Client: The target is an ester cyclase, with this sequence: MTRHHMKGRRTLAVNEGGGVMAGSNKDTVRKVQDAWNKNRLDDLDQYFASDFKANAVDPSGPPGLAGAKTAHAAMNQRMSDRNVQILELIEEGDKVMTRNRATGKHTGDEWMGAPADGKTYDIESWSIYRFRDGKIVESWGLNDAMRLIMQVGGRLPQPAAASSR

The starting minibinder is: GRDDDEFMRFFFFTLKQFFRVLFKIFQRRAKKKNGSNSRKFFRIFLQAKRYFKYFVKNFGDDDWYKLFLDS

Folding the sequences together gives this model.
């Protein structure tokens, strides 16, 4: 008998706690992006498996998360005020996919023929993360790089000289 | 030159890897009876898909066309 807690508190919380049902991997992706945006690289280690594979980094560089951190640092030397905003986030099976808005300023090294004269960019990017037991084990990513180059006043790479035939 | 070729090779490498996984996911969703979100899912990546087709057509080789068609 006896005491009653307030009924419906869990209902009033509306299950917005990100790990209640299918949202824990989505929450991890949000936290990962926030850590990248704020340059909190040590915070990333907890979200990635030790055998993590990054498919969108230079294969001649460090593998895994170390390679992703190296690419992040190189971009930060070239571009300032970088931010990636998640616009859409979809979970399917063991994967989380995002469509993003990536923004920044070209204030560092010359890039693709463009001087570092403070031109801004605002492009779409897309990511896919594969999860295992709540950790990221593999990732893929793509930027609208040609639009980025055009927005900062660079020269687009020329196509291969011959047609592909 | 050569630096353009290396940039394009790396760019197409990442592009191909990204779309290989994306198309497998999309095909799996399209086979489900409750694929009601397939149109939204496809729309989210529509700009990326148009980008891929443009670059494969103009800069890729025949293996890239096959990968796209078979996915």
């Amino acid at each position: 008998m006896t005491r009653h807690h307030m009924k419906g508190r869990r209902t009033l919380a509306v299950n917005e706690g990100g790990g209640v049902m299918a949202g824990s991997n989505k929450d991890t992706v949000r936290k990962v992006q926030d850590a990248w945006n704020k340059n909190r690289l040590d915070d990333l280690d907890q979200y990635f498996a030790s055998d993590f594979k990054a498919n969108a980094v230079d294969p001649s560089g460090p593998p895994g998360l170390a390679g992703a951190k190296t690419a992040h640092a190189a971009m930060n030397q070239r571009m300032s005020d970088r931010n990636v905003q998640i616009l859409e986030l979809i979970e399917e099976g063991d994967k989380v996919m995002t469509r993003n808005r990536a923004t920044g300023k070209h204030t560092g090294d010359e890039w693709m023929g463009a001087p570092a004269d403070g031109k801004t960019y605002d492009i779409e990017s897309w990511s896919i993360y594969r999860f295992r037991d709540g950790k990221i084990v593999e990732s893929w990513g793509l930027n609208d790089a040609m639009r980025l180059i055009m927005q900062v006043g660079g020269r687009l790479p020329q196509p291969a000289a011959a047609s592909s035939r | 030159g050569r630096d353009d070729d290396e940039f394009m090779r790396f760019f197409f490498f990442t592009l191909k890897q990204f779309f290989r996984v994306l198309f497998k996911i999309f095909q799996r969703r399209a086979k489900k009876k409750n694929g009601s979100n397939s149109r939204k899912f496809f729309r989210i990546f529509l700009q990326a898909k148009r980008y891929f087709k443009y670059f494969v057509k103009n800069f890729g080789d025949d293996d890239w066309y096959k990968l796209f068609l078979d996915s």

Consultant: All structures and binding effects discussed here are predictions, not measurements.

Client: How do the binder swaps R28->E and I44->M look for binding?

Consultant: Unremarkable, with predicted binding unchanged. Position 28, in the first helix, has no stable contact either way. In the second helix, I44 only grazes target E88, I90, R99 and W126, while the more flexible methionine settles against target M97 and T98. The starting design remains the incumbent.

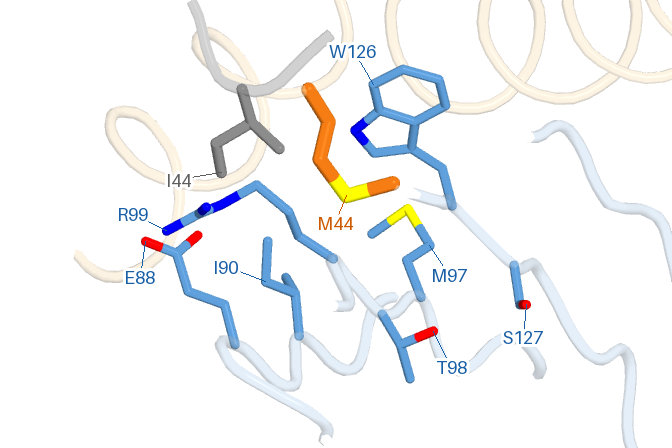
I44->M near target I90, M97, T98 and W126, with the old side chain gray, the new one orange and target residues blue. Throughout, dashed lines are the polar contacts of just the one model drawn; the text goes by what most predictions agree on, which may be fewer bonds.

Client: Do L15->E and Q17->E, in the first helix, leave binding unchanged?

Consultant: No, predicted binding goes down. E15 still lies against target L142, but puts a charge where leucine offered a hydrophobic match, a plausible cost. Position 17 also gives up its contact with target N55 and only brushes target W140. Either swap could be responsible.

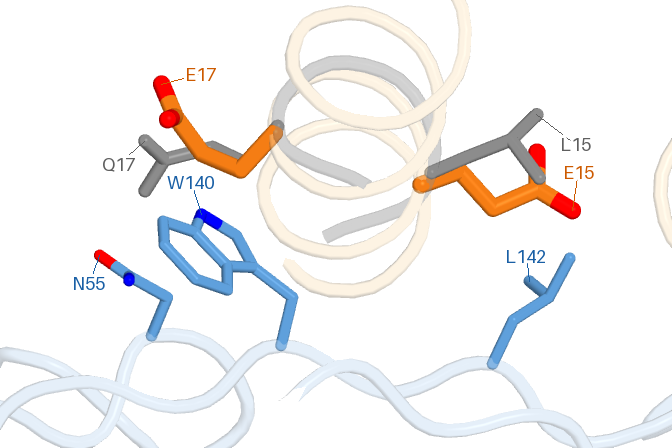
L15->E and Q17->E with target N55, W140 and L142.

Client: Claim: the variant with R29->N and K32->H, further along that helix, binds better than the incumbent. Agree or disagree?

Consultant: Disagree; it's predicted to be about equal. R29's salt bridge to target E92 becomes a hydrogen bond, and position 32 hardly reaches that glutamate with either side chain. The salt bridge appears dispensable.

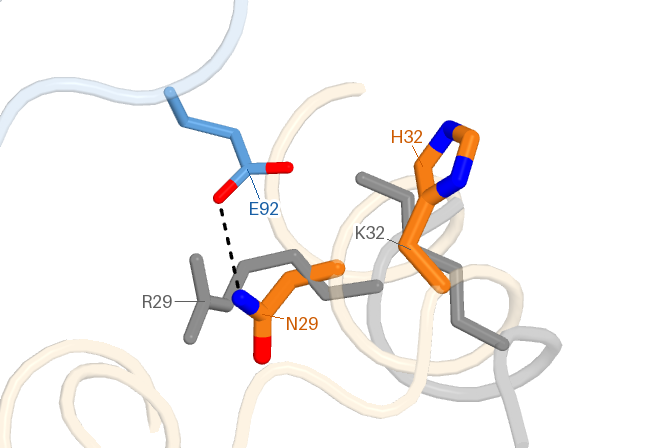
R29->N and K32->H beside target E92.

Client: Is the binder worse after Y51->H and F59->I, in the second helix?

Consultant: No, it's expected to bind about the same. Y51 rests on target D144 and M146 and hydrogen-bonds to the backbone of target A145 and M146. Histidine keeps only D144, now with a hydrogen bond. I59 retains the contact with target P159. Binder F52 gains target W126 and L142, which may offset the losses.

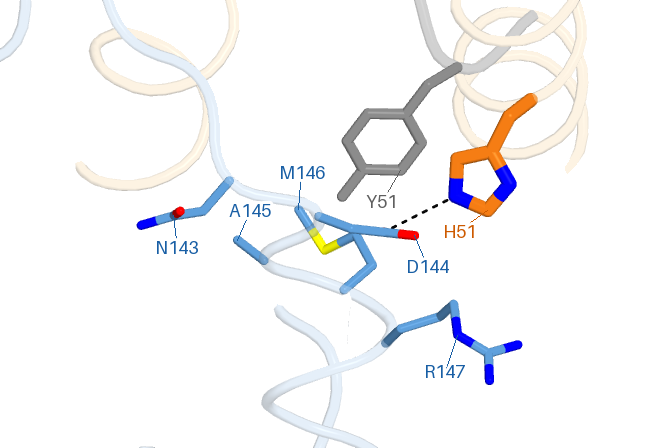
Y51->H with target D144, A145 and M146.

Client: After K32->H and F41->W, how well does it bind?

Consultant: About as well as before, by prediction. H32 has no lasting contact. In the second helix, tryptophan keeps F41's packing on target I90 and M97 and adds target E92, while binder I25 loses target M97. The larger ring seems to fit without helping.

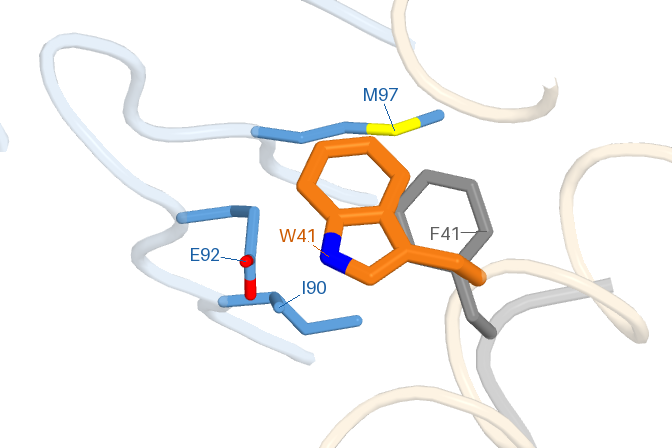
F41->W against target I90, E92 and M97.

Client: How do D4->L and F18->Q, in the first helix, look?

Consultant: Very poor; predicted binding deteriorates sharply, and the binder can no longer be placed reliably. D4 lies on target P157 and hydrogen-bonds to the backbone of target Q158. F18 covers a largely hydrophobic patch on the target's strands: W126, S127, I128, W140, G141 and L142. Putting a polar amide there is the likelier cause, though the swaps aren't separated.

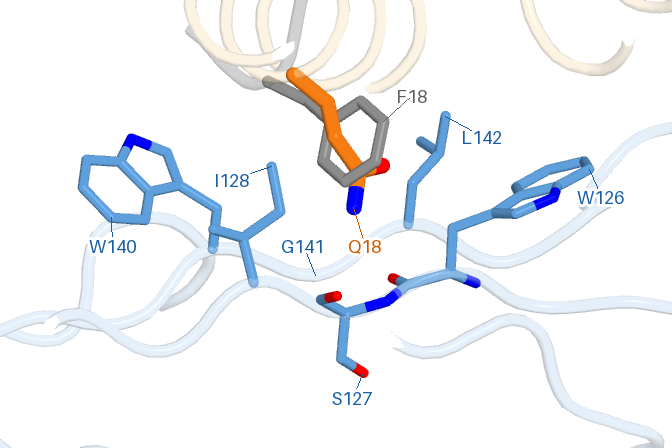
F18->Q with target W126, I128, W140 and L142.

Client: Do F10->H and K40->R, one in each helix, leave binding unchanged?

Consultant: Yes, essentially unchanged in the prediction. Position 10 trades packing on the target loop at V57, D58 and P59 for a hydrogen bond to the backbone of target A56. K40 only skims target E88, whereas arginine bonds to the backbone of target L89. The incumbent stays.

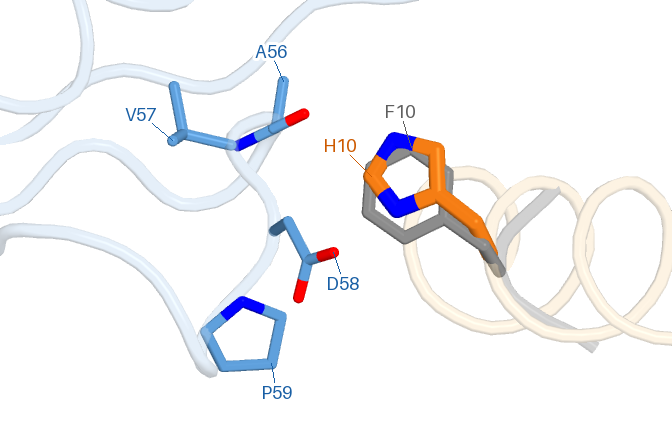
F10->H by target A56, V57, D58 and P59.

Client: Claim: T14->I with K40->Y beats the incumbent. Agree or disagree?

Consultant: Agree, it's predicted to bind better, and becomes the new incumbent. In the first helix, I14 keeps threonine's contact with target A56 with a more hydrophobic side chain. Y40 spreads over target I90, M97, T98, R99 and W126, with hydrogen bonds involving target E88 and the backbone of target S127. Binder R43 also gains a salt bridge to target E124. The ring's broad packing is an appealing explanation, but I14 may contribute.

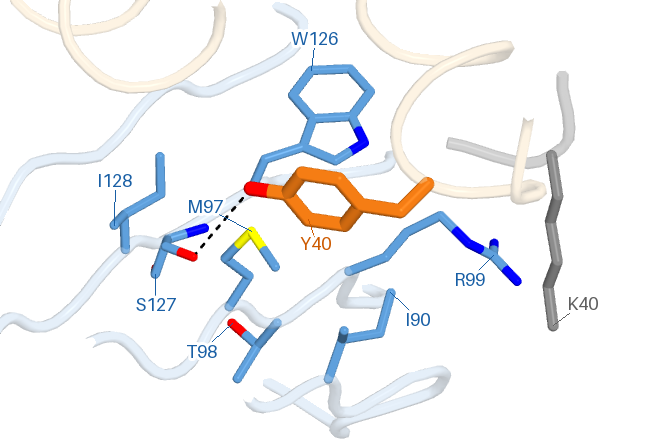
K40->Y with target I90, M97, R99, W126 and S127, the old binder overlaid on the new pose.

Client: Is the binder worse than this incumbent after Q17->W and R50->Q?

Consultant: Yes, it's predicted to bind far worse, with no dependable pose. Q17 sits against target N55, where a bulky tryptophan may not fit. Removing R50, in the second helix, should if anything ease repulsion from target R147. I therefore suspect W17, without proof.

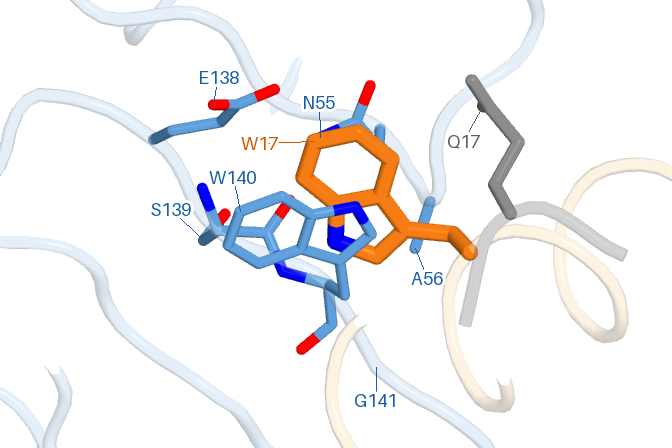
Q17->W near target N55, A56 and W140, the variant overlaid on the earlier design's pose.

Client: After F7->W and F13->L, in the first helix, how well does it bind?

Consultant: Probably about as well as before, going by the model. W7 keeps target I149 and P157 and exchanges target M112 for A145, so this hydrophobic site seems to accept either ring. The smaller L13 loses touch with target P59, at no evident net cost.

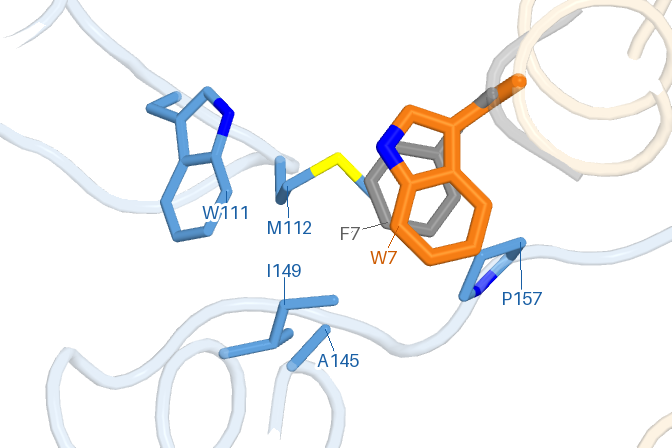
F7->W among target M112, A145, I149 and P157.

Client: How do R29->A and Y51->K look?

Consultant: Very promising: predicted binding improves greatly, and this variant takes over as incumbent. Y51 is hydrogen-bonded to target D144 and the backbone of target A145. Lysine instead forms salt bridges with target E124 and D144 and lies along target W126. A long, positively charged side chain suits that acidic pair beside a ring, which may be why the earlier histidine brings no such gain.

A29 gives up the salt bridge to target E92 but still packs there and adds a backbone hydrogen bond. Binder R28 now bridges to E92, and binder N37 bonds to the backbone of target E91. Both regions change, so the credit can't be divided.

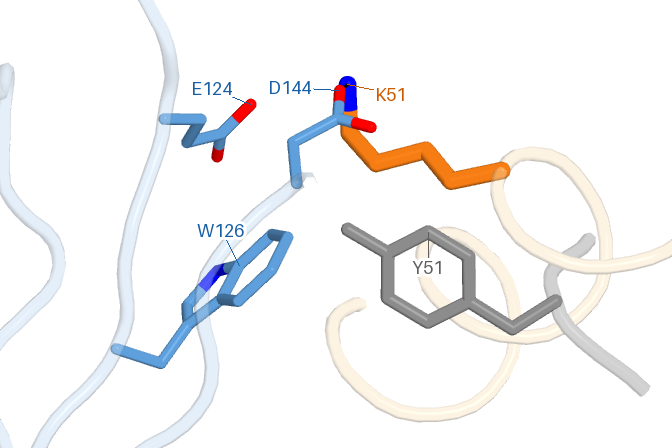
Y51->K with target E124, W126 and D144, the old binder overlaid on the new pose.

Client: Do R28->S and Y40->R leave binding unchanged?

Consultant: No, computed binding goes down. Serine reduces R28's salt bridge with target E92 to a hydrogen bond and loses target G93. In this incumbent, Y40 hydrogen-bonds to target E88 and packs on E88 and I90. Arginine keeps that packing and forms a salt bridge to E88, but binder I44 comes off target W126. The new charge pair apparently doesn't cover the losses.

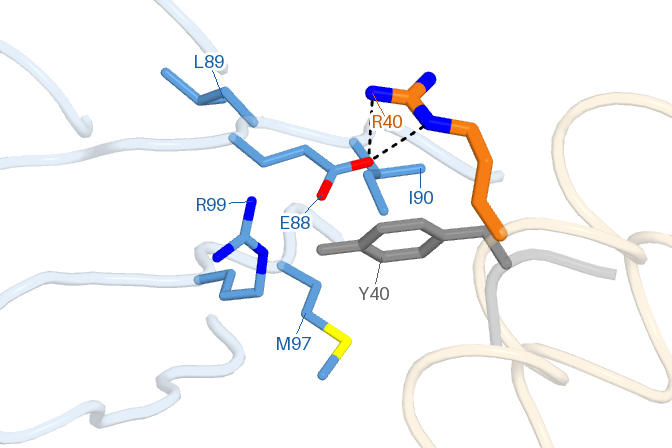
Y40->R near target E88, I90 and R99.

Client: Claim: Y40->R with N58->T, both in the second helix, beats the incumbent. Agree or disagree?

Consultant: Disagree; it's predicted to bind worse. T58 touches target P159 just as asparagine does. R40 again pairs with target E88, and binder I44 again loses target W126. Arginine at 40 is common to both setbacks, and earlier does no better than lysine, which suggests tyrosine suits this surface better than a positive charge.

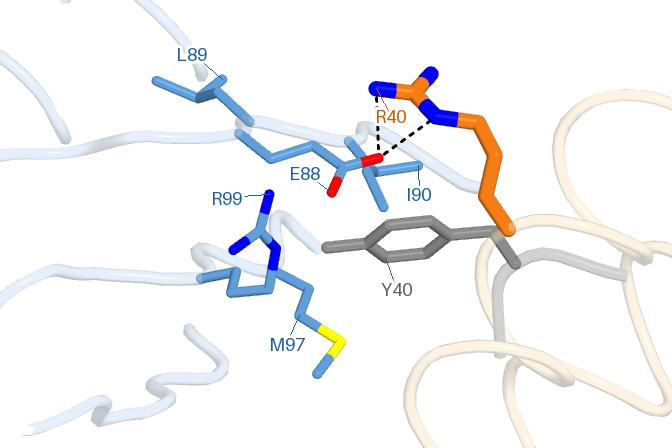
Y40->R with target E88, L89, I90, M97 and R99.

Client: Is the binder worse after E6->H and M8->Y, early in the first helix?

Consultant: Yes, it's expected to bind worse. Position 6 stays clear of the target. M8 touches only target P157, while tyrosine extends over target P157, Q158 and P159 and hydrogen-bonds to the P157 backbone. Those gains don't explain the drop, but elsewhere binder F13 loses target P59 and binder I44 loses target W126.

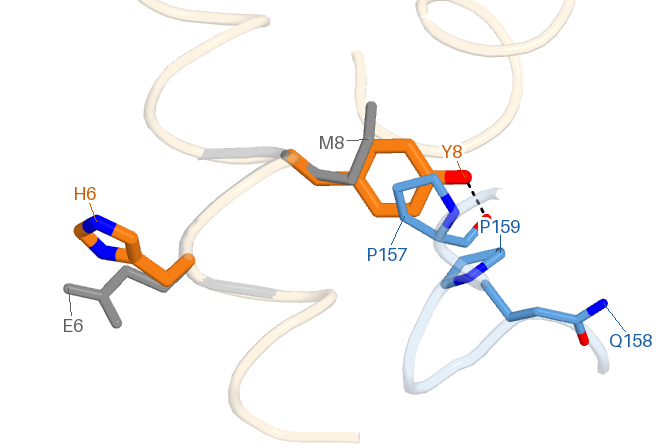
M8->Y and E6->H with target P157, Q158 and P159.

Client: After M8->Y and I44->F, how well does it bind?

Consultant: Less well than before, the prediction says. F44 packs on target M97 and W126, as isoleucine does. Y8 makes the same additional contacts as in the previous round, while binder F7 loses target M112 and binder K51 loses its salt bridge to target E124. Y8 is the shared suspect; its bulk may shift the binder at the expense of other contacts.

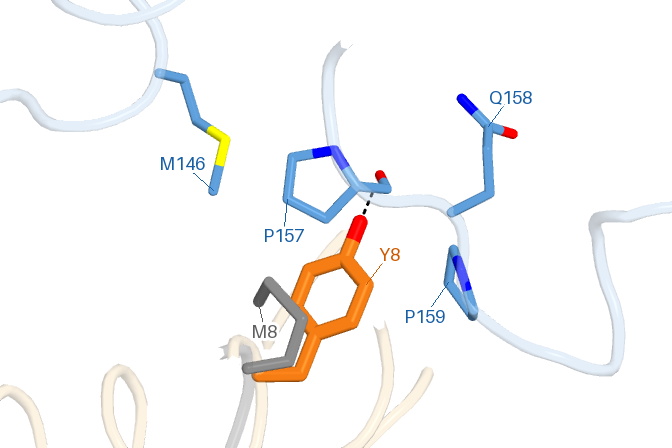
M8->Y near target M146, P157, Q158 and P159.

Client: How do R2->E and F59->M look?

Consultant: Poor; modelled binding deteriorates. Position 2, at the start of the first helix, has no stable contact either way. In this incumbent F59 lies along target P157, Q158 and P159, and methionine holds none of them. Aromatic rings pack well on proline, so that loss is the likelier cause. The earlier isoleucine, which seems harmless, does keep its proline contact.

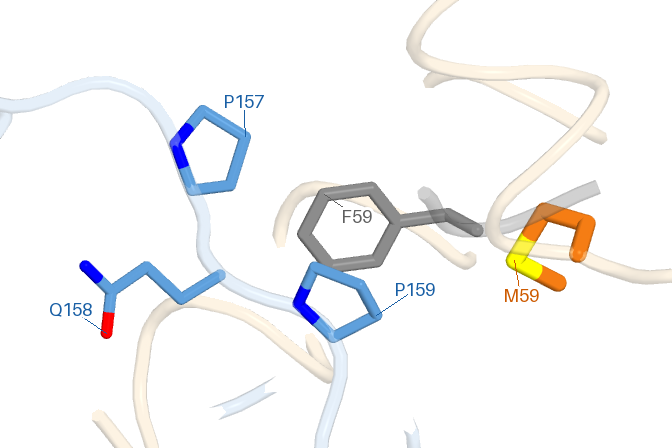
F59->M beside target P157, Q158 and P159.

Client: Do R28->E and Q47->A leave binding unchanged?

Consultant: Yes, about unchanged as predicted. E28 loses the salt bridge to target E92 and the contact with target G93. In the second helix, Q47 only brushes target R99, E124 and W126, whereas alanine packs on W126, as binder A48 now does too. Either the bridge matters little or the closer packing compensates. Binder A29 also loses its backbone hydrogen bond, so that loss alone is unlikely to explain the recent declines.

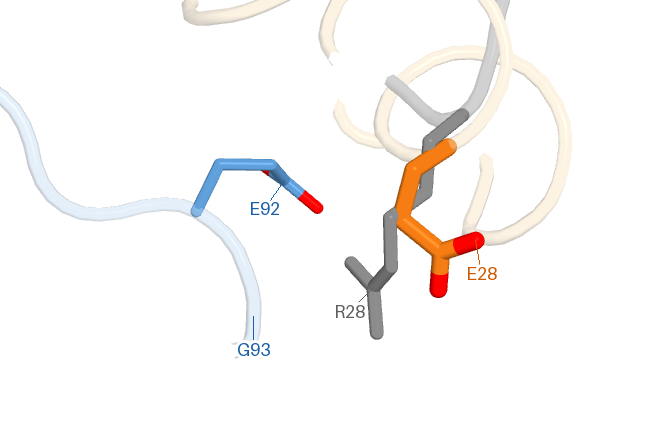
R28->E near target E92 and G93.

Client: Which design comes out best overall?

Consultant: The incumbent carrying T14->I, R29->A, K40->Y and Y51->K. It is predicted to bind far better than the start, with a confidently modelled interface. Its sequence is: GRDDDEFMRFFFFILKQFFRVLFKIFQRAAKKKNGSNSRYFFRIFLQAKRKFKYFVKNFGDDDWYKLFLDS

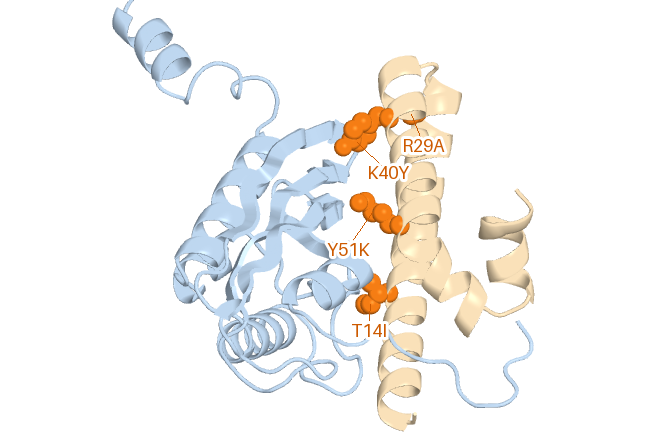
The final complex, with the target pale blue, the binder pale orange and side chains that differ from the start as orange spheres.

Client: What does this target want from a binder?

Consultant: The predictions favor a hydrophobic core on the target's strands, with binder F18 over target W126, I128, W140 and L142. Binder I14, L15, V21, L22, F41, I44 and F52 extend that nonpolar face. They also favor lysine at binder 51, between target E124 and D144, and tyrosine at binder 40, by target E88 and I90, with small alanine at binder 29 beside target E92. The target's P157 to P159 loop suits hydrophobic packing from binder F7, M8, F55 and F59.

They disfavor polar or charged replacements at binder 15 and 18, glutamate or tryptophan at 17, tyrosine at 8, arginine in place of Y40 and methionine at 59. Every swap comes paired with another, so these preferences are inferences. Extra contacts or salt bridges alone don't reliably raise predicted binding.